# A helical minibinder against a ParB N-terminal domain protein

We begin with a minibinder of 75 residues, modelled with its second and third helices lying across a ParB N-terminal domain-containing protein from Actinomycetes.

The target sequence: MTNPSRIPLAELFRDYENGDQSSWSDERAWITTQHPRRLARIRDEIQSGFFPPVRLDFAERRVVDGHHRLIAAEQLGLEDVPVADAWDDSGWAEFASPQGDDDKEEASA

The starting design: MESELEKAMNEAAKEFQKEIRKLRRQGKFDSRGLHRRFMNHFEPVYVEFKDSPANRELIKKLLREKYKEVLKELQ

Here is the predicted structure of the unmutated complex.
Amino acid sequence: MTNPSRIPLAELFRDYENGDQSSWSDERAWITTQHPRRLARIRDEIQSGFFPPVRLDFAERRVVDGHHRLIAAEQLGLEDVPVADAWDDSGWAEFASPQGDDDKEEASA
Amino acid sequence: MESELEKAMNEAAKEFQKEIRKLRRQGKFDSRGLHRRFMNHFEPVYVEFKDSPANRELIKKLLREKYKEVLKELQ
């Protein structure tokens, strides 16, 4: 097995880029200030046992998806997080769940 | 020259980039969630060709390459 299934948070923040040329410090600050409700929801989901793997490009050492989950995991004090290859076919089933970039749930008409 | 899979991936990539350009022109583009949107867009191609291990490996390679092209266009 060449790719790990879990990576310590400290190692992830040290060795993987966030993908937009900003620092992890800047990304954390932005997510924390702009998406507090999404972070709270993700923390609740993690504590209830729902943690879709953080999607990495292992070759390029970049987090491709899962930035909010990483910050939420850090806020919860987790030692490590589940990870998977961003291009692996296992991810399609989990991407069927609803996803938005804001804190809004499905609105009724 | 091009296999059926390569043709389908190229066509899907063109449609994805067209959609992204439209969202940018409308001021509605948000790069947070780009990967999920990208993968969802290619899911029909995966479903069509997934029965062959060689196809699944080629799809992974092409997804990585085409995502880089999307990122490059967004710069």

Every structure and effect here was predicted computationally, and none was verified by measurement.

Two target tryptophans, W87 and W92, lay at the centre of the interface, covered by binder residues including F38, M39, L63 and Y67. On helix 2, the binder's R32 paired with target E27. On helix 3, its R56, R64 and K68 formed salt bridges with target D89, D57 and E60, respectively. Each mutant was made from, and compared with, the best design so far, which we will call the incumbent.

## The first turns of helix 2

We start with H35T, which in this binder was predicted to reduce binding. The histidine had rested against target R55, V64, D65, A86 and W87, hydrogen-bonding to the A86 backbone. The mutant could not be placed reliably, perhaps because threonine was too short to fill that pocket.

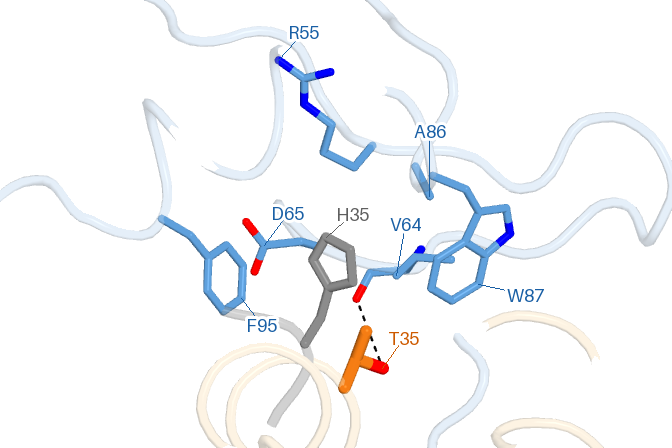
H35T near target R55, D65, A86 and W87, with the old side chain gray, the new one orange and target residues blue. Dashes in these pictures mark polar contacts in a single prediction; the discussion ignores those that don't recur across predictions.

So, S31R/V47M versus the incumbent: they were predicted to bind about equally. Neither original residue had held a steady contact. The new R31 formed a salt bridge with target D20, while the binder's M47 stayed unengaged. Apparently the extra charge pair added little in this setting, and the starting design remained.

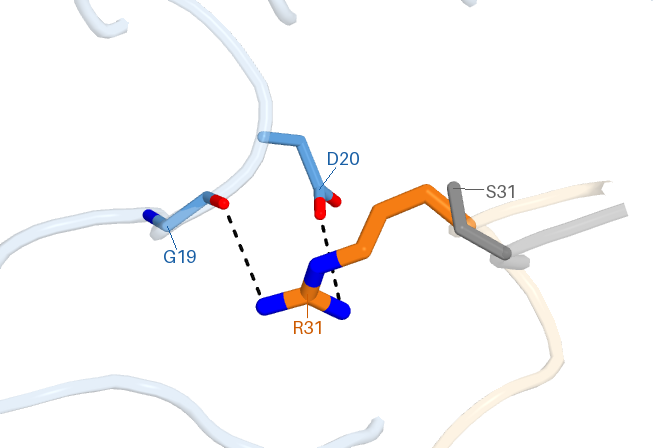
S31R beside target G19 and D20.

With R32Y/H35R, predicted affinity rose sharply. Binder R32 had paired with target E27 and leaned on W30. Tyrosine hydrogen-bonded to E27 and settled among the target's W30, I31, H35, H67 and H68, a ring-rich patch suited to an aromatic side chain. The binder's new R35 kept the bond to the target's A86 backbone and added salt bridges to D65 and E94, despite the positive R55 nearby. Either substitution, or both, could have supplied the gain. This mutant became the incumbent.

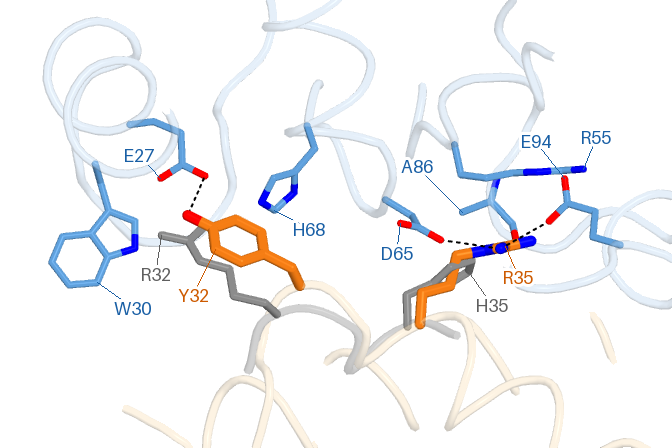
R32Y/H35R among target E27, W30, R55, D65, H68 and E94.

In this binder, R36N reduced predicted binding severely. Arginine had touched target A96, whereas asparagine touched F95. A turn away, the binder's Y32 lost target E27 and W30 and met R38 and P98 instead. The damage may therefore have been indirect, arising from the displaced tyrosine.

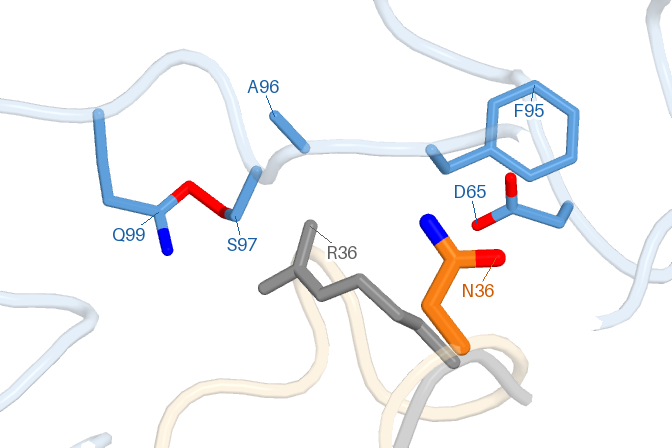
R36N near target F95, A96 and Q99.

## The acidic borders and target W92

Now take R64K, on helix 3, against the incumbent: the mutant was predicted to bind far more weakly. Arginine had bridged target D57 and D85 while lying against W87. Lysine kept the charge, yet no dependable binding arrangement emerged. Charge alone seemed insufficient, possibly because lysine lacks arginine's flat, hydrogen-bonding head.

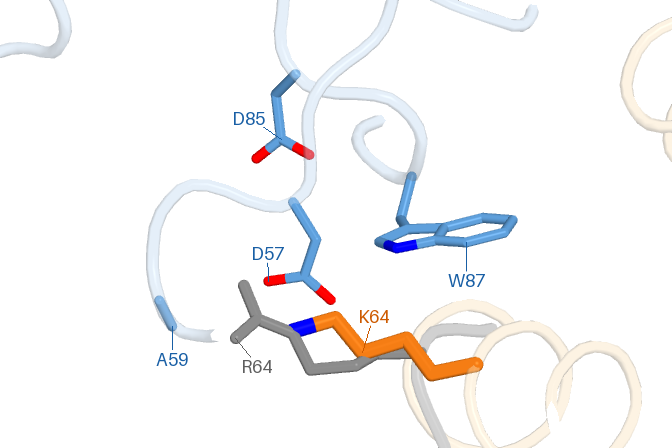
R64K near target D57, D85 and W87.

With S31R, this time alone, modelled affinity rose. Where serine had made no lasting contact, arginine formed salt bridges with target D20 and E27 and hydrogen-bonded to the N18 backbone. Why the difference from before? Replacing the binder's R32 may have freed target E27 for a new partner, although V47M was also absent now. S31R joined R32Y/H35R in the incumbent.

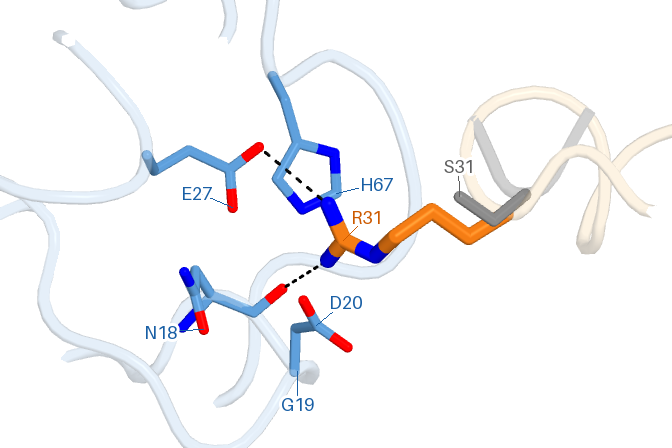
S31R near target N18, D20 and E27.

Farther along helix 2, Y46L did not appreciably alter predicted binding. Tyrosine had touched target D89 and W92, and leucine kept only W92. Small contacts came and went elsewhere, so the ring appeared dispensable, but the substitution was not kept.

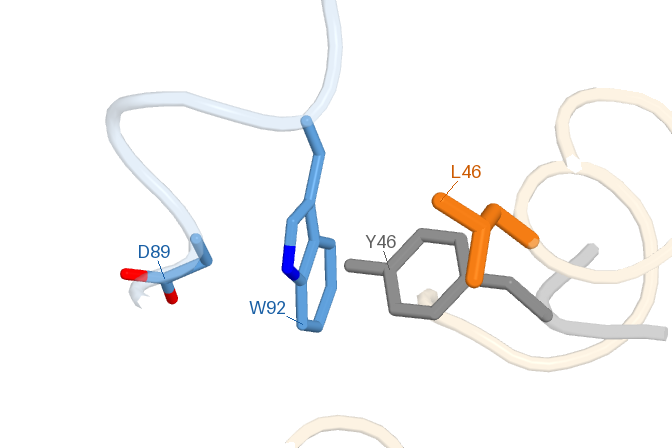
Y46L beside target D89 and W92.

## Around target V64 and W87

Set against the incumbent, R35Q/F42W was predicted to bind much more weakly. Glutamine touched target V64, D65 and F95 but lacked arginine's salt bridges and its bond to the A86 backbone. The binder's W42 pressed on target W92, which phenylalanine had only grazed, and the whole binder shifted. Losing the pocket's polar contacts is a plausible cause, though the bulkier tryptophan may have contributed.

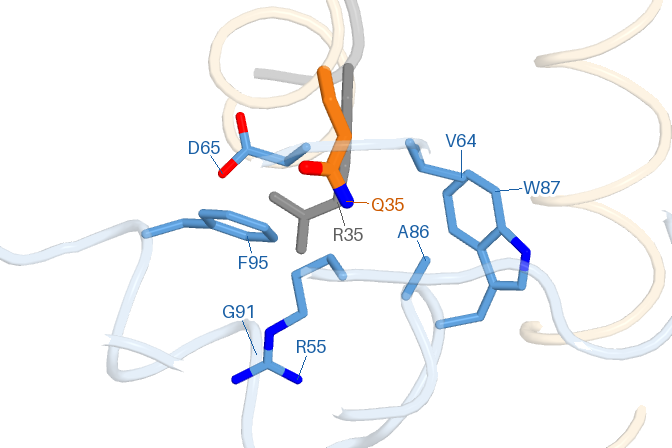
R35Q near target V64, D65, A86 and F95.

With Q17L/R64H, computed affinity fell steeply, and the binder found no convincing placement. Its Q17, on helix 1, had made no regular contact with the target, whereas its R64 had engaged target D57 and W87. That made position 64 the more obvious suspect, but this pair could not separate the effects.

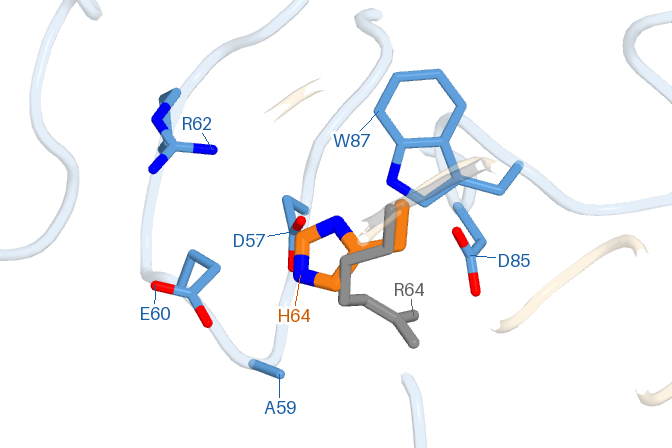
R64H, with the mutant laid onto the earlier design's pose, near target D57, D85 and W87.

In this binder, R35D was predicted to reduce binding drastically. A long positive side chain that had reached target D65 and E94 became a short negative one, and no reliable complex resulted. Repulsion from those acids and an underfilled pocket probably acted together.

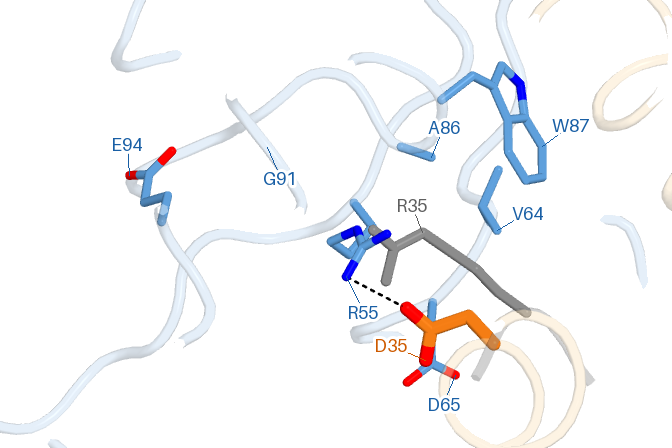
R35D near target R55, D65 and E94.

So, Y67E on helix 3 versus the incumbent: the mutant bound more weakly in the prediction. Glutamate still touched target V64 and W87 and gained a salt bridge with R62, but it sat near the negative D57. The binder's R35 also lost target E94, and its M39 lost target W87. A new salt bridge seemed poor compensation for removing a ring from a nonpolar surface.

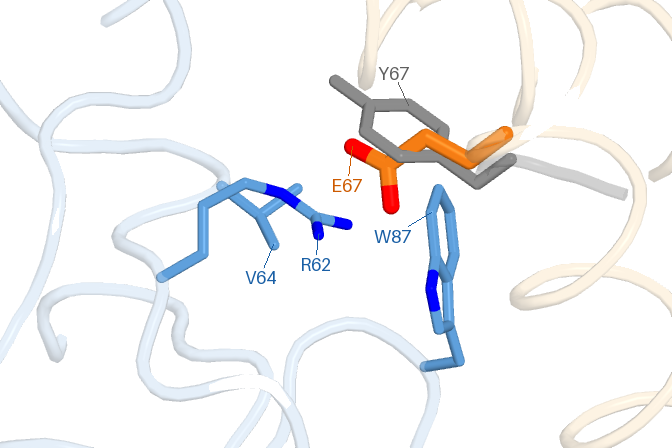
Y67E beside target R62, V64 and W87.

## The target's aromatic side chains

With Y32H, predicted affinity fell a long way. Histidine preserved the hydrogen bond to target E27 and the contacts with W30, H67 and H68, but no longer reached the target's I31 and H35. This single substitution suggested that filling the patch mattered, beyond satisfying the hydrogen bond.

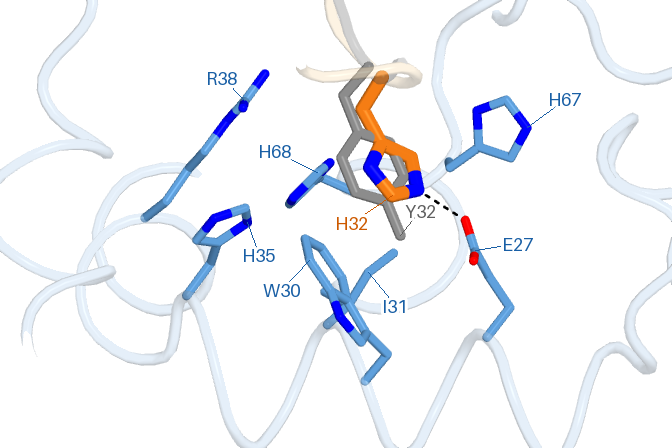
Y32H among target E27, W30, I31, H35, H67 and H68.

On helix 3, L63I/R64Y greatly reduced modelled binding. Leucine had lain against target W87 and W92, and arginine had paired with D57. The mutant had no trustworthy pose to inspect. Isoleucine's branching near the backbone, tyrosine's bulk, or both may have spoiled the fit.

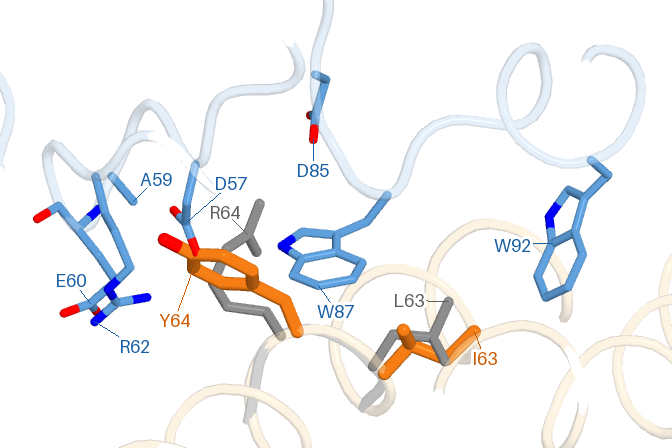
L63I/R64Y, with the mutant laid onto the earlier design's pose, near target D57, W87 and W92.

Compare R36L with the incumbent: they were expected to bind about the same. Leucine only brushed target F95, where arginine had rested, and the binder's N40 picked up that contact. Arginine was evidently not required, so the earlier loss may have reflected asparagine itself, which favors helices less than leucine does.

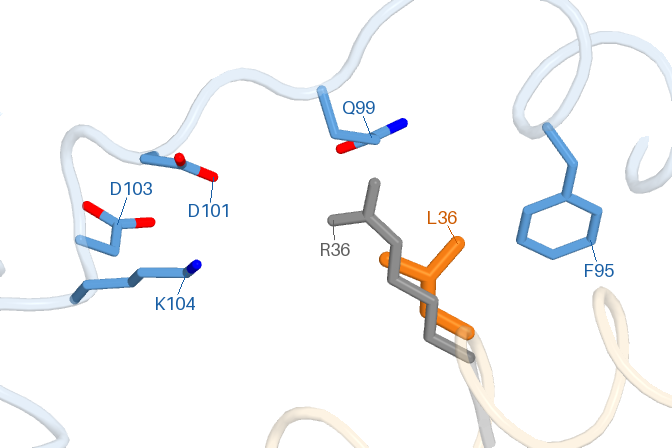
R36L near target F95 and Q99.

## From target D89 to the D65 pocket

With R56Q, predicted affinity stayed about where it was. The salt bridge from helix 3 to target D89 gave way to a glancing contact, while the binder's Y46 gained a hydrogen bond to that aspartate. The bridge was perhaps worth little, or easily replaced. The incumbent stood.

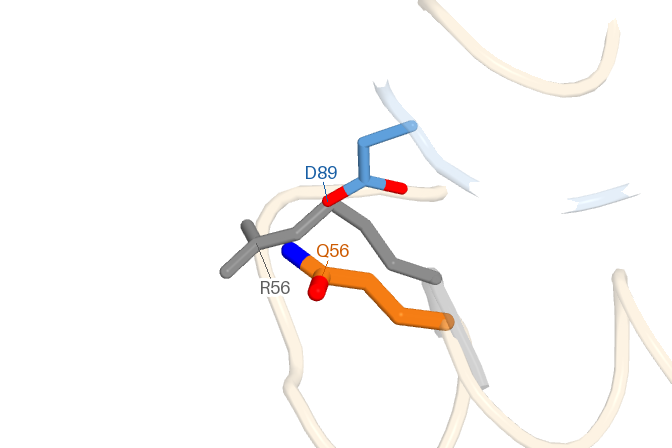
R56Q beside target D89.

In this binder, R35Y/R64H left computed binding essentially unaltered. Tyrosine gave up the salt bridges to target D65 and E94, but kept the A86 backbone bond and added packing against A86, W87 and F95. Histidine hydrogen-bonded to target D57 and stayed against W87, and the binder's D30 gained a salt bridge with target R38. Recall that R64H had fared badly alongside Q17L: its effect apparently depended on its company. Neither substitution was carried forward.

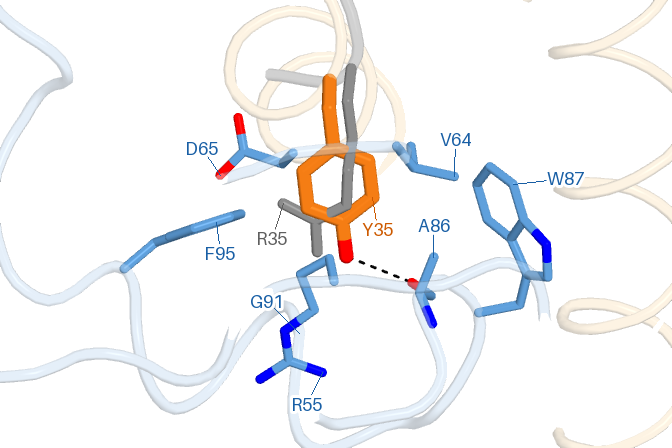
R35Y among target R55, V64, D65, A86, W87 and F95.

## Beside target W92 and W30

So, E43S on helix 2 versus the incumbent: predicted binding was about equal. Glutamate had rested on target W92, which the shorter serine scarcely reached, and the binder's R35 lost its salt bridge to target D65. The contacts did not explain why these losses were tolerated.

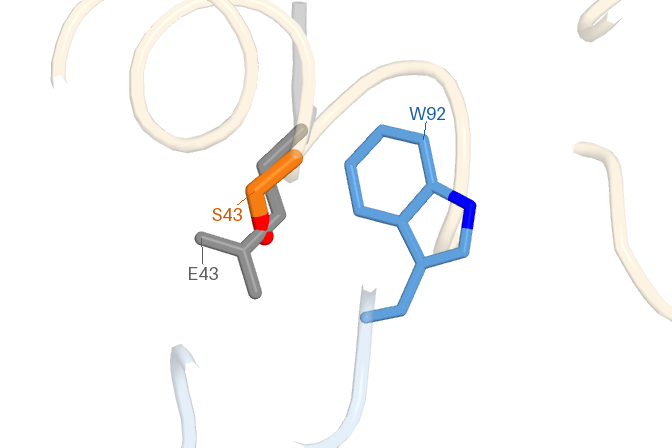
E43S beside target W92.

With Y32K/F42V, expected affinity dropped heavily. Lysine formed salt bridges with target D20 and E27 and still touched I31, but abandoned the surrounding rings. The binder's R31 lost its bridge to target E27 and its bond to N18, while the binder's V42 contacted target W92. Lost aromatic packing would agree with Y32H, although the valine's share was not isolated.

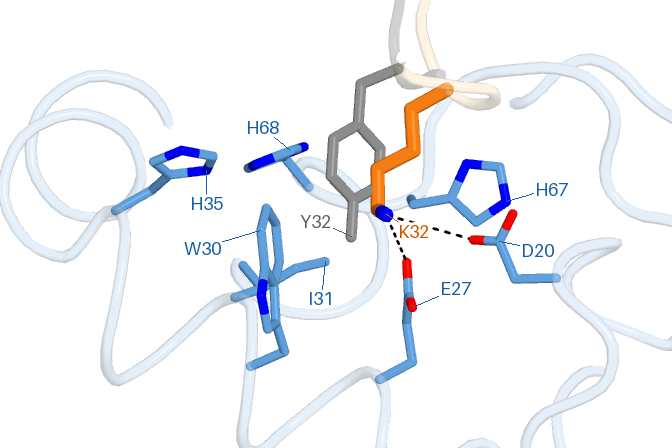
Y32K near target D20, E27, W30 and I31.

In this binder, K60W was predicted to reduce binding. Lysine, on helix 3, had touched target W87 and D88. Tryptophan kept those contacts, reached W92 and hydrogen-bonded to D89, yet the binder's L63 lost target W87. The large ring may have disturbed its neighbour's packing, and the added contacts brought no net benefit.

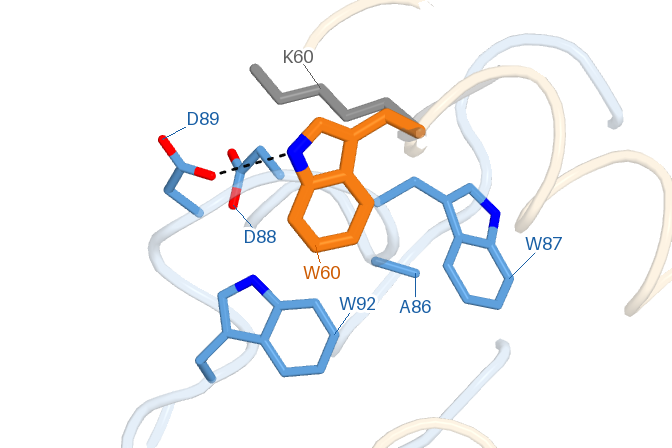
K60W near target W87, D88, D89 and W92.

## The whole interface

The best design was S31R/R32Y/H35R. Its interface was confidently modelled, and it was predicted to bind far more tightly than the starting design.

Its sequence: MESELEKAMNEAAKEFQKEIRKLRRQGKFDRYGLRRRFMNHFEPVYVEFKDSPANRELIKKLLREKYKEVLKELQ

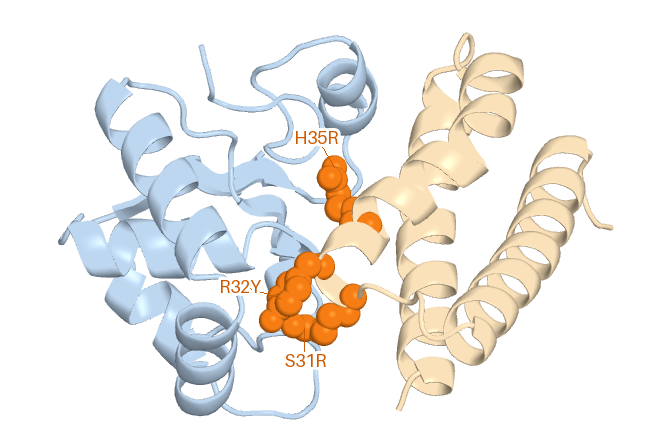
The final complex, with the target pale blue, the binder pale orange and the S31R/R32Y/H35R side chains as orange spheres.

What, then, did this target want? On helix 2, the predictions favored tyrosine at binder position 32, filling the patch around target W30 while bonding to E27. Alongside that tyrosine, they favored arginine at binder position 31, reaching target D20 and E27. Binder position 35 appeared to need a large side chain able to hydrogen-bond to the target's A86 backbone: arginine served, as did tyrosine when paired with R64H.

On helix 3, they favored arginine at binder position 64, against target D57 and W87, with histidine tolerated only alongside R35Y. They also favored keeping the binder's Y67 against target V64 and W87. Binder positions 36, 43, 46 and 56 each accepted a replacement without gain.

The predictions argued against short or acidic residues at binder position 35, histidine at 32, asparagine at 36, tryptophan at 60, lysine at 64 and glutamate at 67. Overall, they favored side chains that fitted the target's aromatic patches, with positive charges reaching the surrounding acids without disturbing that fit.